Side-chain changes in an antibody against a stress-response barrel protein

A proline, flanked by an arginine and an aspartate in a surface loop, lay at the centre of the modelled binding site on the target, a stress-response A/B barrel domain-containing protein from Actinomycetes. All structures and binding effects described here were predicted by computation, and none was measured.

Target sequence: MLHHVIALRFHEGTTASDIQRMADGLLGLKDVIGTIRSMRMGRDLQIRPDNFEFASLIEFDDEAGYLEFRDHPAHQRVVRELIQPIMAERAGVVFLAP

Starting antibody Fv: VH: EVQLVQSGAEVKKPGESLKISCKGSGYTFTFYMIGWVRQMPGKGLEWMGIILIEELIPRYSPSFQGQVTISADKSITTAYLQWSSLKASDTAMYYCARVVKRRNVFIYDLWGQGTLVTVSS VL: DIVMTQTPLSSPVTLGQPASISCRSSQSLVSGANKQQLSWLQQRPGQPPRLLIYEASKRFSGVPDRFSGSGAGTDFTLKISRVEAEDVGVYYCMQTWIEPYTFGGGTKVEIK

Co-folded model of the target and the binder:
Amino acid sequence: MLHHVIALRFHEGTTASDIQRMADGLLGLKDVIGTIRSMRMGRDLQIRPDNFEFASLIEFDDEAGYLEFRDHPAHQRVVRELIQPIMAERAGVVFLAP
Amino acid sequence: EVQLVQSGAEVKKPGESLKISCKGSGYTFTFYMIGWVRQMPGKGLEWMGIILIEELIPRYSPSFQGQVTISADKSITTAYLQWSSLKASDTAMYYCARVVKRRNVFIYDLWGQGTLVTVSS
Amino acid sequence: DIVMTQTPLSSPVTLGQPASISCRSSQSLVSGANKQQLSWLQQRPGQPPRLLIYEASKRFSGVPDRFSGSGAGTDFTLKISRVEAEDVGVYYCMQTWIEPYTFGGGTKVEIK
């Protein structure tokens, strides 16, 4: 199984509504991109000052499924319209595990 | 004007309940956290806990977990510190402070004037 | 818990002379973002704490330049270059790296 992990930091002044719209846009991709097996996401609890502020975990059967998601017009629209305007920093890991 | 204004001094007996307040004004309340700090008479400062205002999620120092309740009401920009049953050892000055995360550093940049709580028979 | 040890306990100083306050932590305060999670607070008599220095060495807005902070890791210093009457009070270091956040025991600065 392929696991796609993303962590985000946001620009100062980003609102909870902005983040919720981004999260809703991401969650909606399950209805459009059939290779998505699961999605989990949420805001950081701010226990450590150097933590990122939001994370998502998206699972696929294999690399082909991940690449279809990555290149899908619906995903690209979410990135452009809902993520990029509020994102200050991004870290990502893609890995294989059972 | 940016400020934290705390409720007035309290004189209570052991076993009584108490809820003290910390009202933020002059800034966007939900962009920050509020921390609570105790200062016993003639002593130093003790961190009691913090509340994430937007999420309304409190966290507590282990020393105060189960001893107090930290809460907030976003509609009136107010944070609270609450005891269900006061003890004489709760006699202290209690401060609230505004906390912001900027460039990966937590900053306690604004402090309330303090609320003196006296608990005696 | 991170233990914060301040020295001296009391620092009587002649007006216009320097003061130096030391703070040592029981473990490193350097975060993964390579930033010192150490603040200095001032508490004047009868007043709430006030932020002076954050990130070990950065002066907070409105703090006079006679206050400076230095140090890294486990050893930190607050200096007042020329003590004024308004500087009388208790000074605390505070770590904001690992919960529960902890304070030094305080250093009383007074005019002799």

Antibody residues carry HC (heavy chain) or LC (light chain) and are numbered sequentially along each chain. Each trial was compared with the parent sequence, the best design up to that point.

In trial 1, LC E99G was predicted to be detrimental to binding. The CDR-L3 glutamate had only grazed target I47, and glycine made no lasting contact. LC Y101 gained a hydrogen bond to the target I47 backbone, while HC R59 lost one to the target L45 backbone, suggesting an indirect cost.

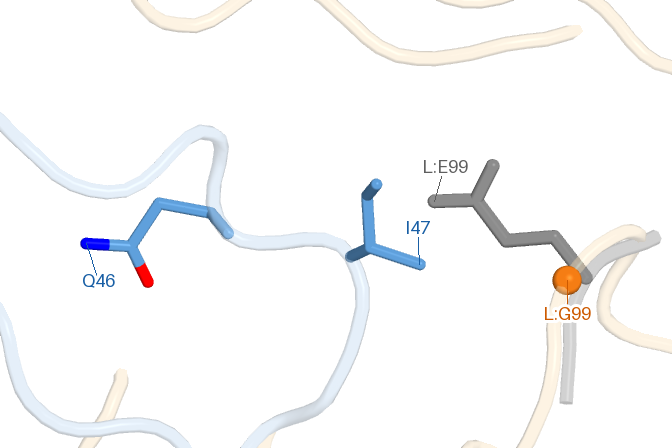
LC E99G near target Q46 and I47, with the old side chain gray, the new one orange and target residues blue. The close-ups each come from a single predicted structure, whose polar contacts are dashed; a bond that most other predictions lack is treated as absent in the text.

Bearing HC R59G and HC V105L, the trial 2 antibody was expected to bind far less strongly. HC R59, in CDR-H2, had hydrogen-bonded to the backbone of target L45 and Q46 and rested against I47, whereas HC V105 only brushed target P49. The variant could not be placed reliably. Losing the arginine seemed the likelier cause, although the changes were not separated.

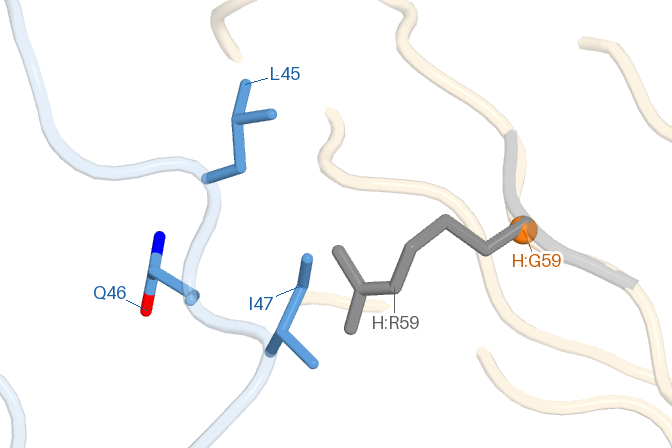
HC R59G, overlaid on the parent pose, with target L45, Q46 and I47.

Relative to the parent sequence, HC M33W and HC N104M in trial 3 made the modelled interaction neither stronger nor weaker. The CDR-H1 tryptophan lay against target Q46, as methionine had. In CDR-H3, HC M104 traded a hydrogen bond to target R9 for packing and stayed against D50. New hydrogen bonds from HC K101 to target Q46 and the P49 backbone may have compensated.

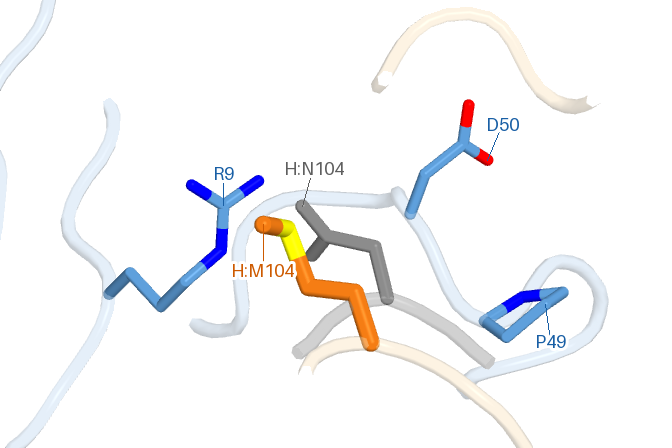
HC N104M with target R9, P49 and D50.

Trial 4 paired HC R59Y with LC Y101F: a far worse predicted binder. No dependable complex emerged. LC Y101 had scarcely reached target I47, so the more plausible explanation was that tyrosine could not reproduce arginine's hydrogen bonds to the target backbone.

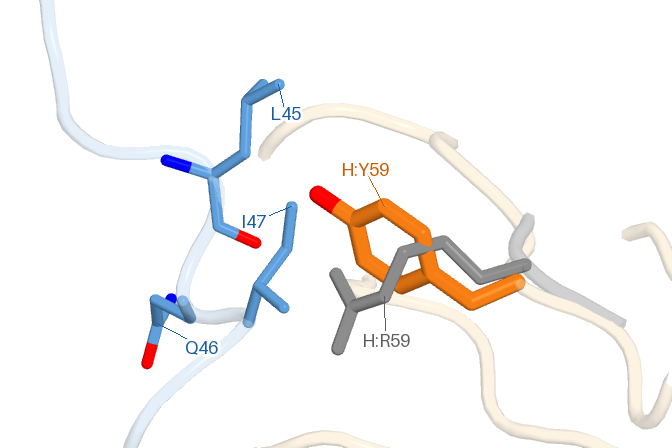
HC R59Y, overlaid on the parent pose, with target L45, Q46 and I47.

With HC F106Y and LC I98L in place in trial 5, predicted binding fell. The CDR-H3 phenylalanine had nestled against target Q46, R48 and P49, while LC I98 skimmed target R48. The variant's placement was uncertain. An added hydroxyl may have suited that snug site poorly, but either change could have contributed.

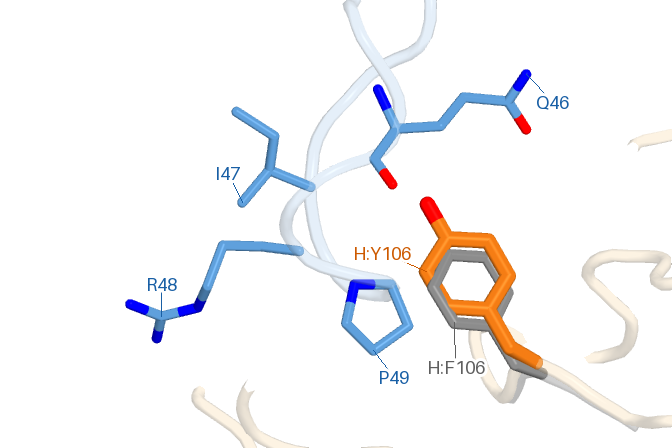
HC F106Y with target Q46, I47, R48 and P49.

In trial 6, HC N104W with LC G32R was computed to be neutral for binding. Tryptophan leaned on target R9 without asparagine's hydrogen bond or D50 contact. The CDR-L1 arginine kept the backbone hydrogen bond to target D50 and added a salt bridge, but approached the like-charged target R48. HC F31 and HC K101 also shed contacts, so gains and losses perhaps cancelled.

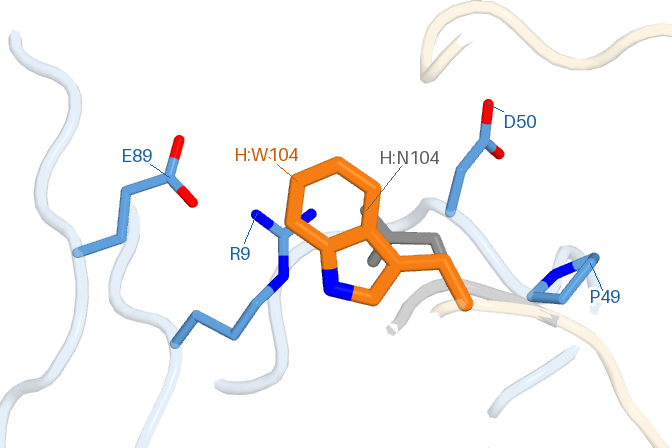
HC N104W with target R9, P49, D50 and E89.

Bearing HC K101R, the trial 7 antibody was predicted to bind more strongly. The CDR-H3 lysine had formed a salt bridge with target E53 and a hydrogen bond to the N51 backbone. Arginine instead paired with target D44 and lay against Q46, retaining the P49 contact. Its longer reach and flat, charged tip probably fitted this loop better. Although HC F31 left target G13, this variant became the parent sequence.

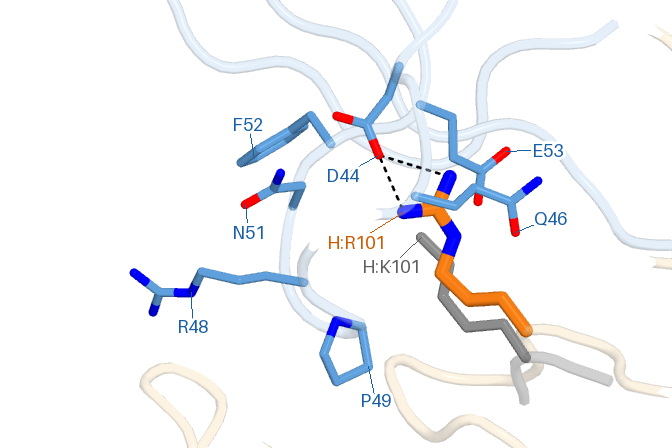
HC K101R with target residues including D44, Q46, P49, N51 and E53.

Relative to that new parent sequence, HC F31I and HC F106Y in trial 8 made the computed interaction weaker. The CDR-H1 isoleucine kept contact with target T15 and added G13. Tyrosine hydrogen-bonded to the target Q46 backbone but lost the I47 contact that phenylalanine now made. HC R101 also slipped off target Q46, and LC Q37 off target P49. This second setback involving HC F106Y cast suspicion on the hydroxyl without isolating it.

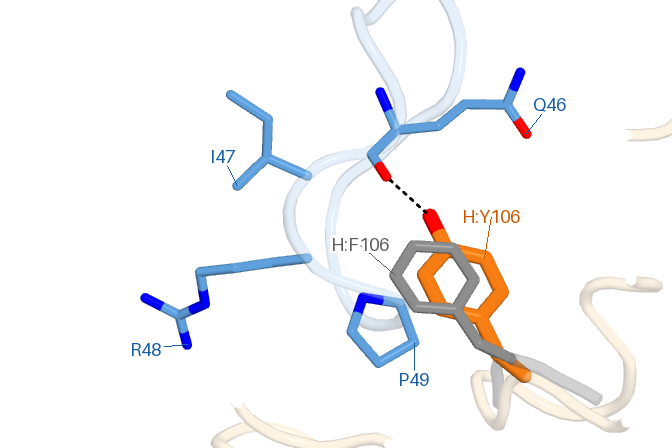
HC F106Y with target Q46, I47, R48 and P49.

Trial 9 combined HC R102Y and LC T96M: essentially no change in predicted binding. Before and after, the CDR-H3 position merely grazed target E12 and the CDR-L3 position target P49, so neither probably had much grip to lose.

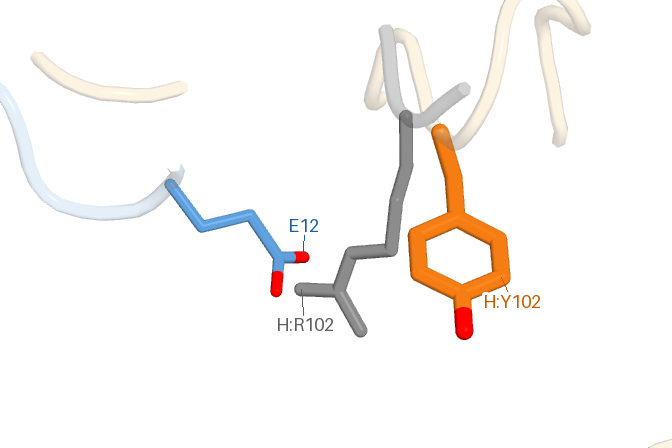
HC R102Y with target E12.

With HC R59Y and HC R102E in place in trial 10, expected binding fell sharply, and no reliable pose was found. Glutamate near target E12 might have added repulsion, but the feature shared with trials 2 and 4 was the removal of HC R59 and its hold on the target backbone.

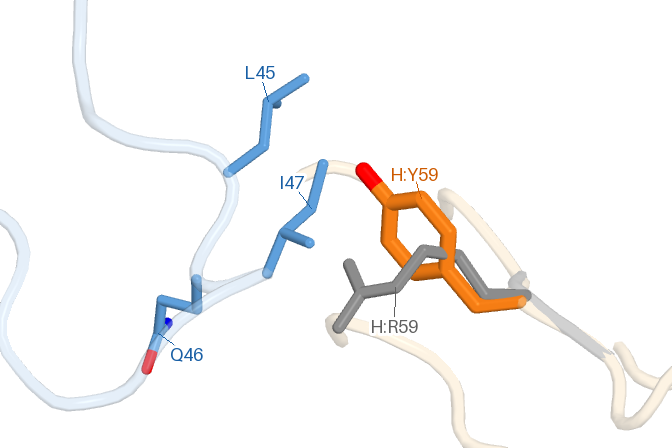
HC R59Y, overlaid on the parent pose, with target L45, Q46 and I47.

In trial 11, LC T96V with LC Y101H was predicted to be beneficial for binding. Valine, like threonine, hardly met target P49, and histidine gave up tyrosine's faint contact with target I47. Between them, LC I98 settled against target R48, suggesting that the pair adjusted how CDR-L3 sat. Both changes were carried forward.

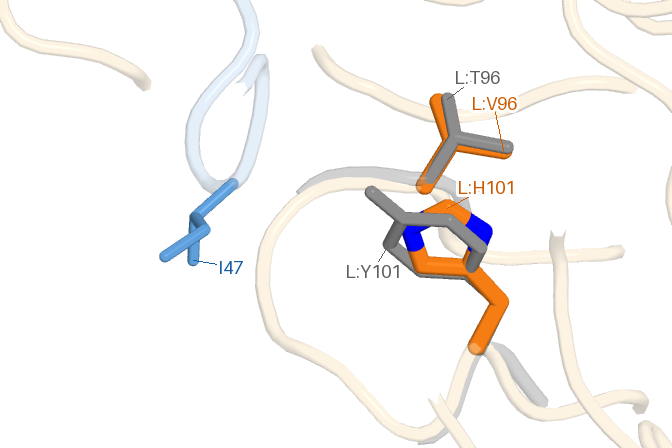
LC T96V and LC Y101H with target I47.

Bearing HC F31D and HC I107L, the trial 12 antibody bound more strongly in the prediction. Aspartate abandoned phenylalanine's packing against target G13 and T15, and HC position 107 had no stable target contact in either form. LC W97 gained a hydrogen bond to target D50, while HC E54, HC F106 and LC Q37 lost contact with target A16, I47 and P49, respectively. These contacts did not readily explain the improvement. Both changes entered the parent sequence.

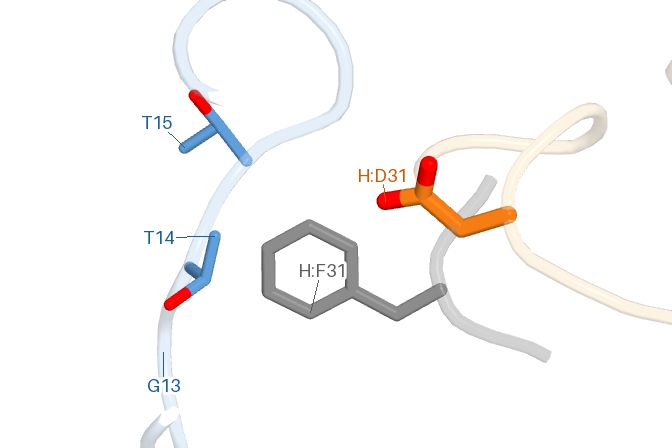
HC F31D with target G13, T14 and T15.

Relative to the parent sequence, LC S31N in trial 13 made the predicted interaction weaker. Both CDR-L1 side chains rested against target D50, so the contacts offered no explanation. The larger amide may simply have fitted less comfortably.

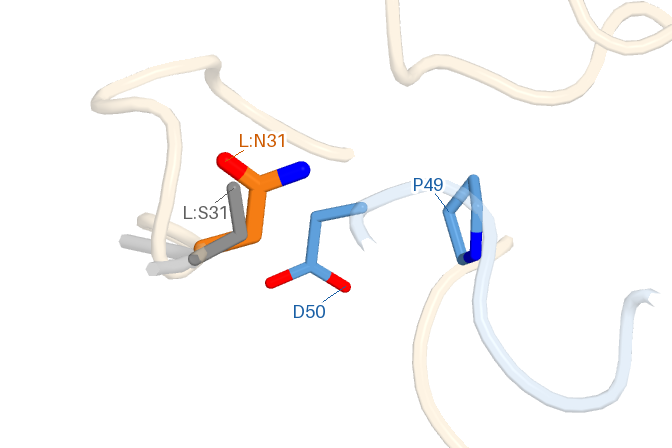
LC S31N with target P49 and D50.

Trial 14 introduced HC R101K: a worse binder by prediction. Lysine returned to target E53 and hydrogen-bonded to the P49 backbone, keeping a bond to the N51 backbone that arginine had by then acquired. The salt bridge to target D44 and the packing against Q46 disappeared. This reversal supported the reading of trial 7, that positive charge alone did not account for arginine's advantage.

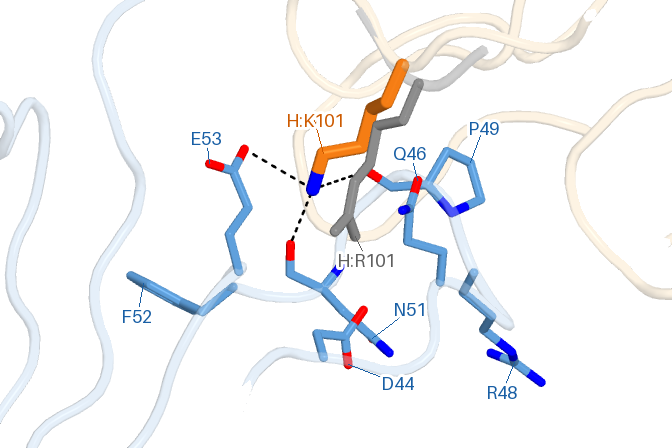
HC R101K with target residues including D44, Q46, P49, N51 and E53.

With HC M33G and HC R59E in place in trial 15, modelled binding dropped steeply, leaving no trustworthy pose. Glycine removed the side chain that had lain against target Q46. Glutamate could not donate arginine's hydrogen bonds and brought negative charge toward an acidic loop. Either change, or both, could have been responsible.

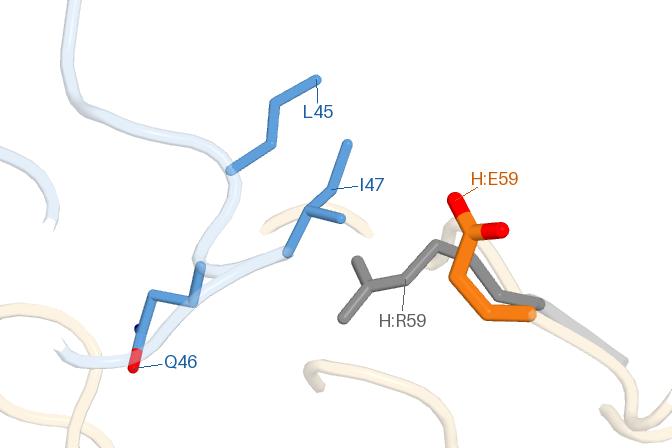
HC R59E, overlaid on the parent pose, with target L45, Q46 and I47.

In trial 16, HC L52F with HC N104I was predicted to be highly detrimental to binding. The CDR-H2 leucine had sat against target L45, and the asparagine had hydrogen-bonded to target R9 and touched D50. The variant's contacts could not be established. Since methionine and tryptophan had been tolerated at HC position 104 in other pairs, crowding by phenylalanine or the branched shape of isoleucine seemed likelier causes than the lost hydrogen bond.

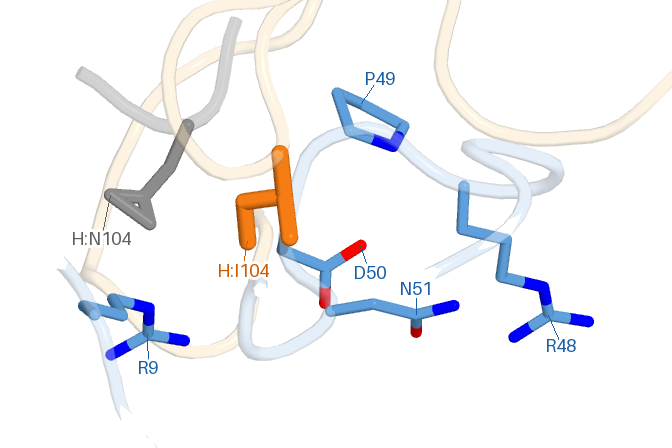
HC N104I, overlaid on the parent pose, with target R9, R48, P49, D50 and N51.

The best design overall came from trial 12 and carried HC F31D, HC K101R, HC I107L, LC T96V and LC Y101H. It was predicted to bind far better than the start, with a confidently modelled interface.

Final antibody Fv: VH: EVQLVQSGAEVKKPGESLKISCKGSGYTFTDYMIGWVRQMPGKGLEWMGIILIEELIPRYSPSFQGQVTISADKSITTAYLQWSSLKASDTAMYYCARVVRRRNVFLYDLWGQGTLVTVSS VL: DIVMTQTPLSSPVTLGQPASISCRSSQSLVSGANKQQLSWLQQRPGQPPRLLIYEASKRFSGVPDRFSGSGAGTDFTLKISRVEAEDVGVYYCMQVWIEPHTFGGGTKVEIK

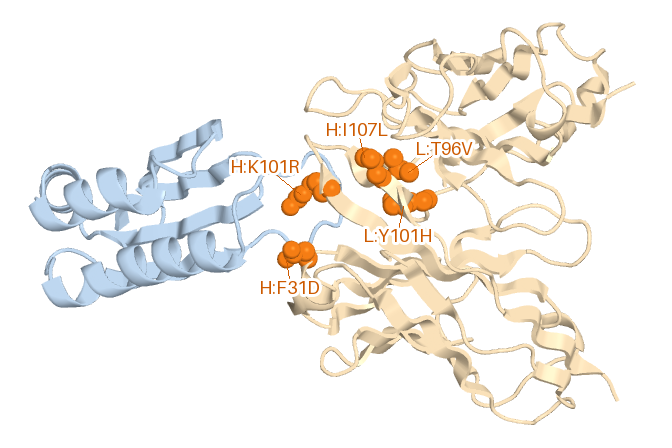
The final complex, with the target pale blue, the antibody pale orange and side chains that differ from the start as orange spheres.

The predictions favored a binder that gripped the target loop from D44 to N51 with two arginines: HC R59 on the backbone of target L45 and Q46, and HC R101 paired with target D44. Around them, the best design placed nonpolar HC L52 and HC I57 against target L45, HC M33 against target Q46, LC I98 against target R48, and the rings of HC F106 and LC W97 against target P49. Small LC S31 and LC G32 met target D50, while HC N104 reached target R9 and appeared to allow some variation.

The predictions argued most directly against lysine at HC position 101 and asparagine at LC position 31. Every variant lacking HC R59 fared far worse, always alongside a second change. Paired trials also counselled against HC F106Y and against combining HC L52F with HC N104I. Even the margins deserved care, since LC E99G lowered predicted binding while a nearby pair of CDR-L3 changes raised it.